# Reviewing mutations in a minibinder against an SRPBCC domain protein

The starting design was a 90-residue minibinder directed at an SRPBCC domain-containing protein from a Chloroflexota bacterium. Nothing was tested at the bench: all structures and all effects on binding described here were computed.

Target sequence: MMEALKEDLKVFEVTRSFSAPVEVVYRAFTKAEALGRWGVGKTYDNLAVDLDVRPGGVIHHRVRAKESGDEWTFFGVYEHVEPNKKLAYTFDWKSDWRESPTPSLVTLTFHDRGQTTELELVHSRLPEPAMSSTETHWAEFLDLLEELLVKKEIA

Starting binder sequence: MKKAKRYTLPNGDIFYRFEDGTLLLILAETGTKIHLAPIPGKSEGASLYRNLQKYPPELRDYYKRKIAEALNYAFRSKPEEVEVVEAEQN

Folding the sequences together gives this model.
Amino acid sequence: MMEALKEDLKVFEVTRSFSAPVEVVYRAFTKAEALGRWGVGKTYDNLAVDLDVRPGGVIHHRVRAKESGDEWTFFGVYEHVEPNKKLAYTFDWKSDWRESPTPSLVTLTFHDRGQTTELELVHSRLPEPAMSSTETHWAEFLDLLEELLVKKEIA
Amino acid sequence: MKKAKRYTLPNGDIFYRFEDGTLLLILAETGTKIHLAPIPGKSEGASLYRNLQKYPPELRDYYKRKIAEALNYAFRSKPEEVEVVEAEQN
């Protein structure tokens, strides 16, 4: 069973351009206040963000789904931290009625383009049934991030 | 005939994930069929919440948890690839 799951694991990839310098975009992913503003998209309200941005440090983000009222915790461990260039962290989620079966992996590469940043996002080790929801969530989250960066509400 | 991924849970429940995103869970204990249609633009949790509104309020939490068990099982199991006659989807 475990070997079959590993063979079937999928990867979601997206590349996005943001109208902000690389340092600003990097801080949006590494400062708790910033992540709490955009990392909820349209679906969630932020409850808490706790980040320890170093290899072996934790990422911990609590949210509440607006429609259902369900509380979710997104959590993981940083595997790679390269300021303004690269982040990688494991990704799990849980609530009182459901939890991820195994951690997935988020890998972010920040490309400095001067006044803009090109973000390469790779979310790997995903069970096939999780692919559609993963795509939907990232689209919502990154759309909100783009909006806030344009409005200079995240610095 | 529609293509689907079928899972047989350890408790005997049968779970289908159809190509169009429709989910069908058949509870072994009662034979109850729980149908969940995909809702464009909504997260999995929001779709589940909205789909469950068509069932009696006292059963929604129970059905939610049964679907969660099936989804979690599907995350770590290989499906059987099947073709399903439309009469079995009701």
């Amino acid at each position: 069973m475990m070997e079959a799951l590993k063979e079937d694991l999928k990867v979601f990839e997206v590349t996005r351009s943001f109208s902000a310098p690389v340092e600003v975009v990097y801080r949006a992913f590494t400062k708790a206040e910033a992540l709490g503003r955009w990392g909820v998209g349209k679906t969630y309200d932020n409850l808490a963000v706790d980040l320890d941005v170093r290899p072996g440090g934790v990422i911990h983000h609590r949210v509440r789904a607006k429609e259902s009222g369900d509380e979710w915790t997104f959590f993981g461990v940083y595997e790679h931290v390269e300021p303004n260039k690269k982040l990688a962290y494991t990704f799990d989620w849980k609530s009182d009625w459901r939890e991820s079966p195994t951690p997935s992996l988020v890998t972010l590469t920040f490309h400095d383009r001067g006044q803009t940043t090109e973000l390469e996002l790779v979310h790997s080790r995903l069970p096939e049934p999780a692919m559609s929801s993963t795509e939907t969530h990232w689209a919502e989250f990154l759309d909100l991030l783009e909006e806030l960066l344009v409005k200079k509400e995240i610095a | 005939m529609k293509k689907a991924k079928r899972y047989t849970l350890p408790n005997g429940d049968i779970f289908y994930r159809f190509e169009d995103g429709t989910l069908l869970l058949i509870l072994a204990e009662t034979g109850t069929k729980i149908h969940l249609a995909p809702i464009p633009g909504k997260s999995e949790g929001a779709s589940l919440y909205r789909n469950l509104q068509k069932y009696p309020p006292e059963l929604r939490d129970y059905y939610k948890r049964k679907i969660a068990e099936a989804l979690n099982y599907a995350f770590r199991s290989k499906p059987e690839e099947v073709e399903v006659v439309e009469a079995e989807q009701n």

The binder met the target mainly through two helices. L48 in helix 1 and K64, R65 and A68 in helix 2 gathered around the target's loop residue W97. Further along helix 2, L71 and N72 touched target R98, and F75 lay against a largely nonpolar patch of target W93, P101, P127, P129 and A130. Salt bridges joined binder R17 to target E128, E44 to R98, R50 to E67, K64 to D70 and K78 to D8.

## L to F at position 48

This mutant was expected to be a weaker binder than the starting design. The leucine in helix 1 had rested against target W97, and with phenylalanine there the binder could not be placed reliably. An aromatic ring is a reasonable partner for tryptophan, but it is bulkier than leucine and may not have suited these particular surroundings. The starting design remained the running best.

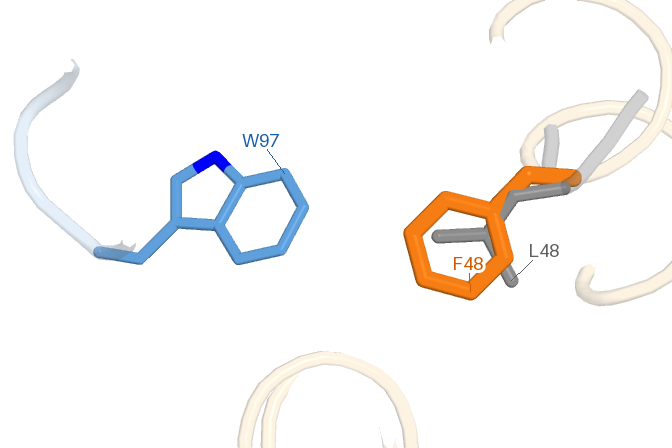
L to F at position 48 beside target W97, with the old side chain in gray, the new one in orange and target residues in blue. Throughout, dashed lines are the polar contacts of just the one model drawn; the description keeps to bonds found in a majority of the models.

## A to S at position 68 and F to D at position 75

Predicted affinity was essentially unchanged by these two helix 2 mutations, and neither was kept. A68 had touched target W97 and R98; the serine stayed against W97 and hydrogen-bonded to its backbone. D75 gave up the phenylalanine's nonpolar patch for a salt bridge with target R98.

The binder also shifted. Its R76 gained a hydrogen bond to the backbone of target S100, its S43 left target H137, and its R17 lost target E128 and came near the like-charged R98. Polar gains may have roughly offset the losses.

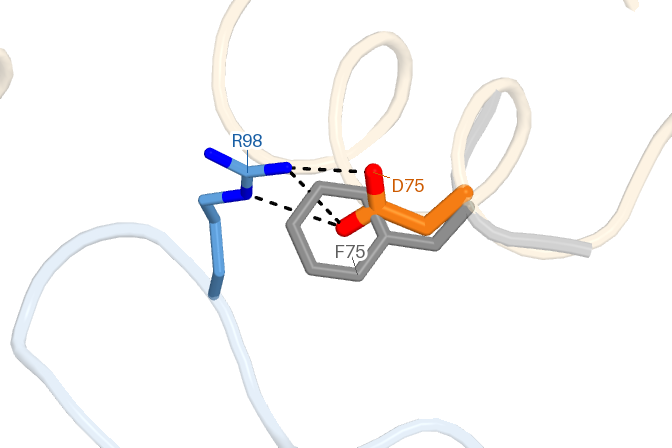
F to D at position 75 with target R98, showing the old binder laid onto the new pose.

## K to R at position 78

The modelled interface held about level. The lysine, in a binder loop, had formed a salt bridge with target D8. Arginine preserved it, reached target E7 as well and leaned against L5. Exposed salt bridges compete with water, which may explain why the additions made little difference. The mutation was not carried forward.

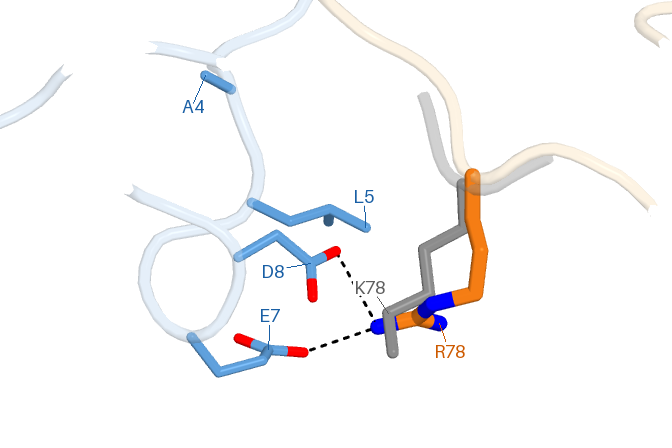
K to R at position 78 near target A4, L5, E7 and D8.

## R to W at position 17 and S to Y at position 43

Together, these mutations were predicted to destabilize the complex severely, and both were dropped. R17, on strand 2, had paired with target E128 and touched P129, while the loop residue S43 had lain against target H137. No dependable bound arrangement emerged for the mutant. The lost charge pair or the bulk of either aromatic could have been responsible.

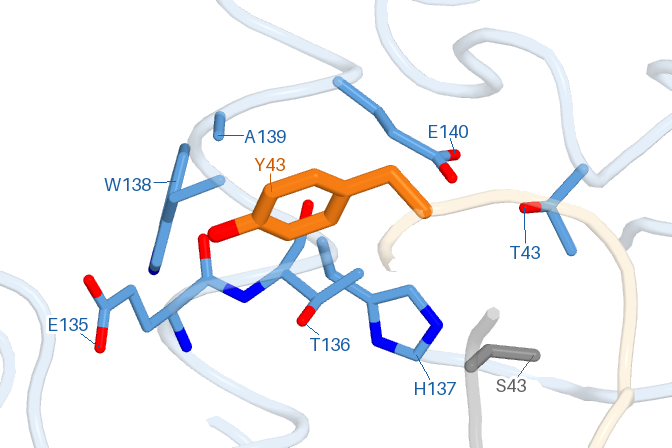
S to Y at position 43 near target T43 and the stretch from E135 to E140, with the mutant laid onto the earlier design's pose.

## F to L at position 75

The modelled interface improved, making this mutant the running best. Leucine touched the same target residues as phenylalanine: W93, P101, P127, P129 and A130. Nearby, contact with target R98 was gained by binder N72 and lost by binder A68. The partners alone do not explain the result, though a smaller, more adaptable side chain may have let helix 2 settle better against the prolines.

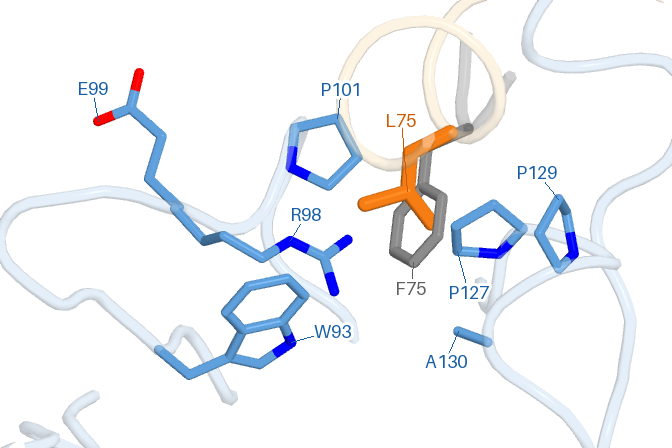
F to L at position 75 among target residues including W93, R98, P101, P127, P129 and A130.

## S to E at position 43 and Y to H at position 49

Predicted affinity increased over the running best, and both mutations joined L75. Where the serine had touched target H137, E43 lay against target T43 and A65 and hydrogen-bonded to the side chain and backbone of S68, despite sitting near the like-charged D70. In helix 1, Y49 had rested on target E67 and S68, whereas H49 had no consistent partner.

Binder E44 and A46 picked up target W97 and E67 respectively, while binder K64 lost its bridge to D70 and N72 its contact with R98. Removing the tyrosine may have opened S68 to the glutamate, but neither mutation was tried alone.

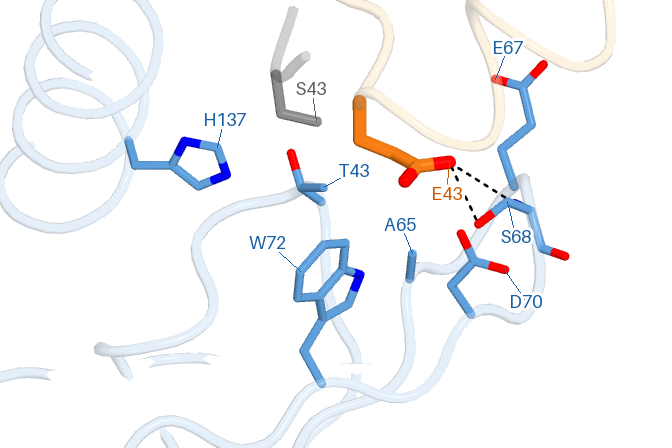
S to E at position 43 with target T43, A65, E67, S68, D70, W72 and H137.

## L to F at position 48 and S to Y at position 77

This pair was predicted to stabilize the complex and became part of the running best. F48 lay against target W97, as the leucine had. In the loop after helix 2, S77 had only grazed target L5, while Y77 rested on target M2, whose flexible nonpolar side chain suits an aromatic ring.

Binder H49 now touched target W97 and hydrogen-bonded to D70, and binder K64 formed a salt bridge with D96. Binder E43 lost its bond to the S68 backbone, E44 its contact with W97, and R50 its bridge to E67. Phenylalanine at 48 had fared worse in the starting design, so either the intervening mutations, including the smaller neighbor at 49, accommodated it, or Y77 outweighed its cost.

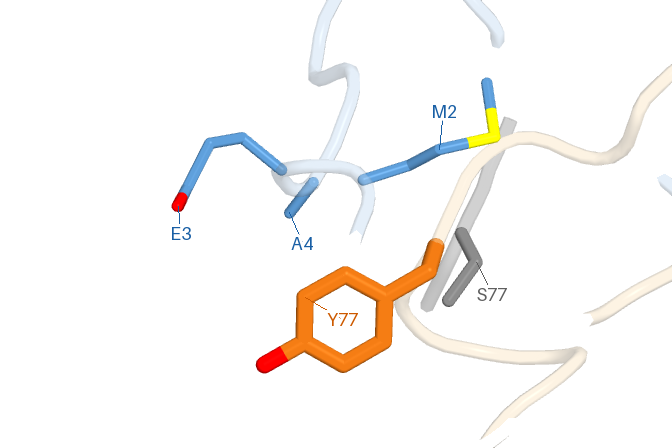
S to Y at position 77 beside target M2, E3 and A4.

## R to K at position 76

Although the charge was conserved, the modelled interface deteriorated sharply, so arginine stayed. In the running best, this helix 2 residue hydrogen-bonded to the backbone of target E99 and lay against P101. Lysine retained only the proline contact, and binder E43 also lost touch with target A65. The arginine's longer reach and broad guanidinium group probably mattered for holding the backbone of this loop.

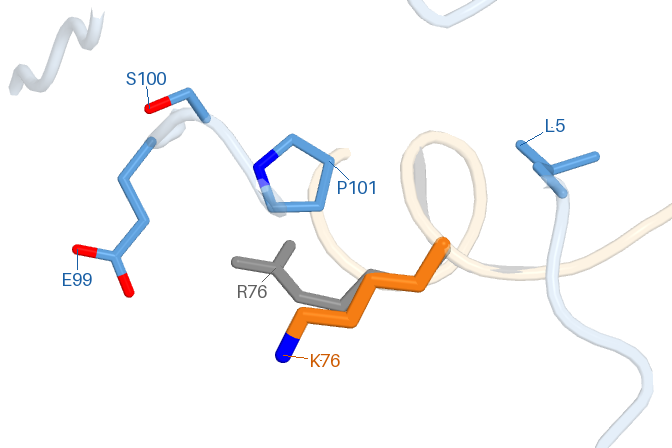
R to K at position 76 near target L5, E99, S100 and P101.

## K to L at position 64

The mutant was expected to be a much weaker binder and was set aside. K64 had served two purposes from helix 2, lying along target W97 while forming a salt bridge with D96. With leucine, the position of the binder became uncertain. A plausible reading is that nonpolar contact could not replace a well-placed charge in this acidic region.

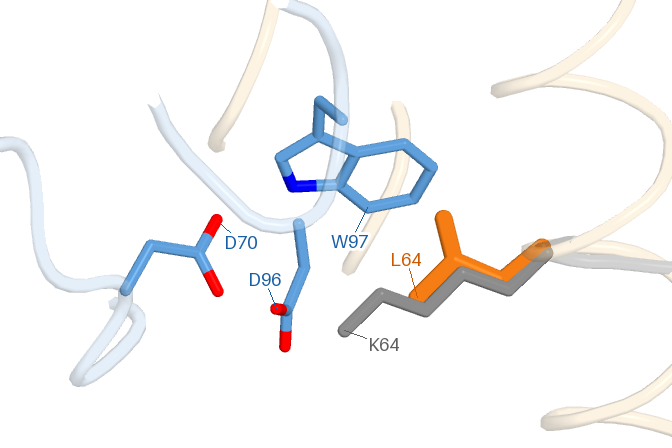
K to L at position 64 near target D70, D96 and W97, with the mutant laid onto the earlier design's pose.

## K to Y at position 42 and Y to R at position 77

Predicted affinity decreased steeply with these two loop mutations, and the running best stood. K42 had formed a salt bridge with target E67, and Y77 had covered target M2. The mutant gave no trustworthy pose from which to read new contacts. It removed a charge beside an acid and put one beside a methionine, and either change could have been costly.

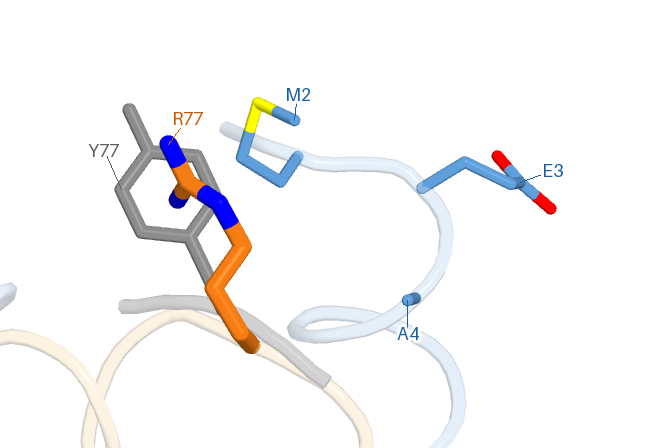
Y to R at position 77 beside target M2, E3 and A4.

## A to P at position 46

Proline here was predicted to destabilize the complex greatly and was not retained. The helix 1 alanine had touched target E67, whereas the proline touched A65. Binder K42 traded its bridge to E67 for a hydrogen bond to target T43, and binder E43 lost target T43 and A65. New contacts to E67 from binder H49 and R50 did not compensate. Proline's rigid backbone may have displaced the preceding loop.

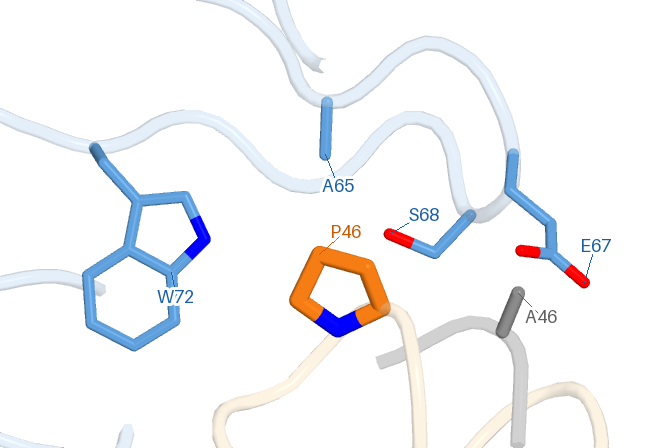
A to P at position 46 near target A65, E67, S68 and W72.

## K to R at position 64

The modelled interface deteriorated badly, and lysine was kept. Its contacts with target D96 and W97 could in principle have been made by arginine, yet no convincing complex was obtained. Since leucine had also fared poorly, the site seemed to need lysine's particular length and compact charged tip, with positive charge alone being insufficient.

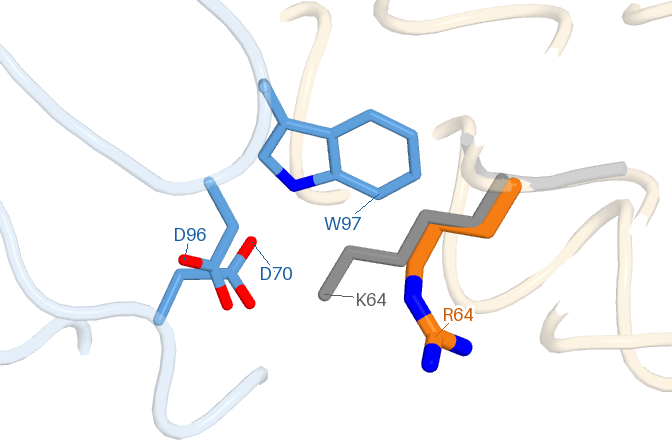
K to R at position 64 near target D70, D96 and W97, with the mutant laid onto the earlier design's pose.

## I to M at position 67 and L to P at position 71

This double mutant was expected to be a far weaker binder and went no further. Both original helix 2 residues had lain against target W97, with L71 also touching R98. The mutant's placement was unresolved. Proline within a helix removes a backbone hydrogen bond and tends to kink it, making it the likelier cause, although the methionine was never tested separately.

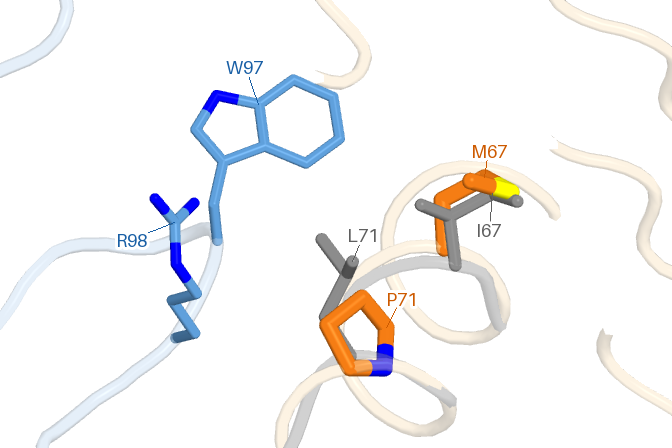
L to P at position 71 and I to M at position 67 near target W97 and R98, with the mutant laid onto the earlier design's pose.

## F to Y at position 48 and Y to H at position 77

Predicted affinity decreased markedly even though both positions stayed aromatic, so neither mutation was adopted. F48 had rested on target W97 and Y77 on target M2; their replacements had no reliable pose. The added hydroxyl at 48 may have been hard to accommodate, or the smaller, more polar histidine may have covered the methionine poorly.

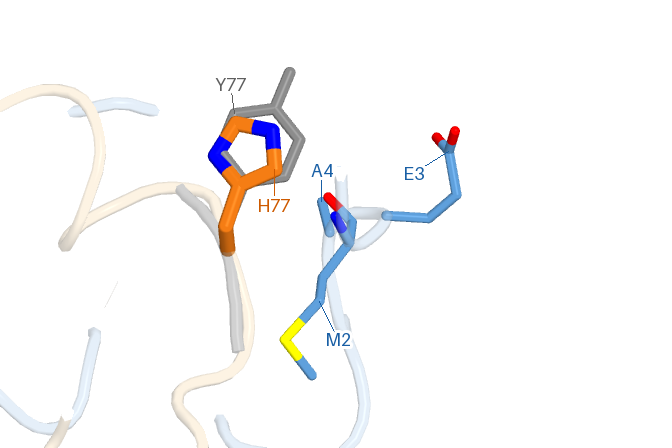
Y to H at position 77 beside target M2, E3 and A4.

## P to V at position 10 and K to I at position 64

These mutations were predicted to destabilize the complex heavily, leaving the running best in place. P10, in a binder loop, had made no lasting target contact, while K64 had engaged target D96 and W97. The mutant could not be docked with confidence. Losing the lysine would fit the earlier results at 64, but an effect of valine on the binder's fold could not be excluded.

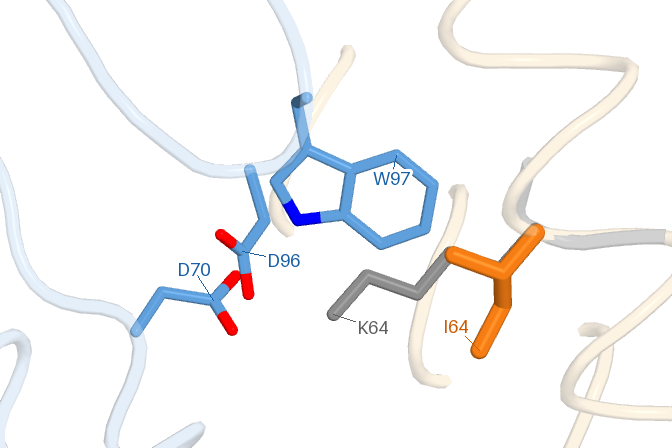
K to I at position 64 near target D70, D96 and W97, with the mutant laid onto the earlier design's pose.

## The final design

The best design overall combined E43, F48, H49, L75 and Y77. It was expected to be a far stronger binder than the starting design, and its interface was modelled with confidence.

Final binder sequence: MKKAKRYTLPNGDIFYRFEDGTLLLILAETGTKIHLAPIPGKEEGASFHRNLQKYPPELRDYYKRKIAEALNYALRYKPEEVEVVEAEQN

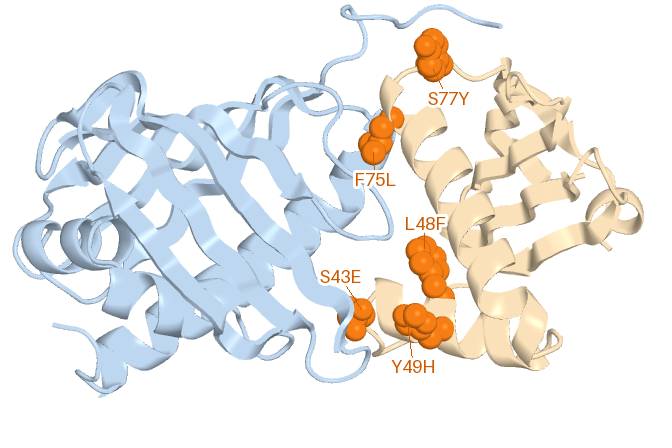
The whole final complex, with the target in pale blue, the binder in pale orange and side chains that differ from the start as orange spheres.

## What this target wants from a binder

The predictions favored enclosing target W97 with binder F48, H49, K64, I67, A68 and L71, while binder E44, L71 and N72 engaged target R98. The clearest individual preferences were lysine at 64, pairing with target D96; arginine at 76, reaching the backbone of target E99; and leucine over phenylalanine at 75, finally seated against target R98, P101 and P127.

Glutamate at 43 near target S68, histidine at 49 near target D70, phenylalanine at 48 and tyrosine at 77 over target M2 were favored only in combination, so they are best carried together. The salt bridges from binder R17 to target E128 and from binder K42 to target E67 also seemed worth keeping, though neither position was mutated alone.

The predictions argued against proline at 46 and probably at 71, and against assuming that lysine and arginine are interchangeable at 64 or 76. Extra salt bridging from position 78 brought no predicted benefit.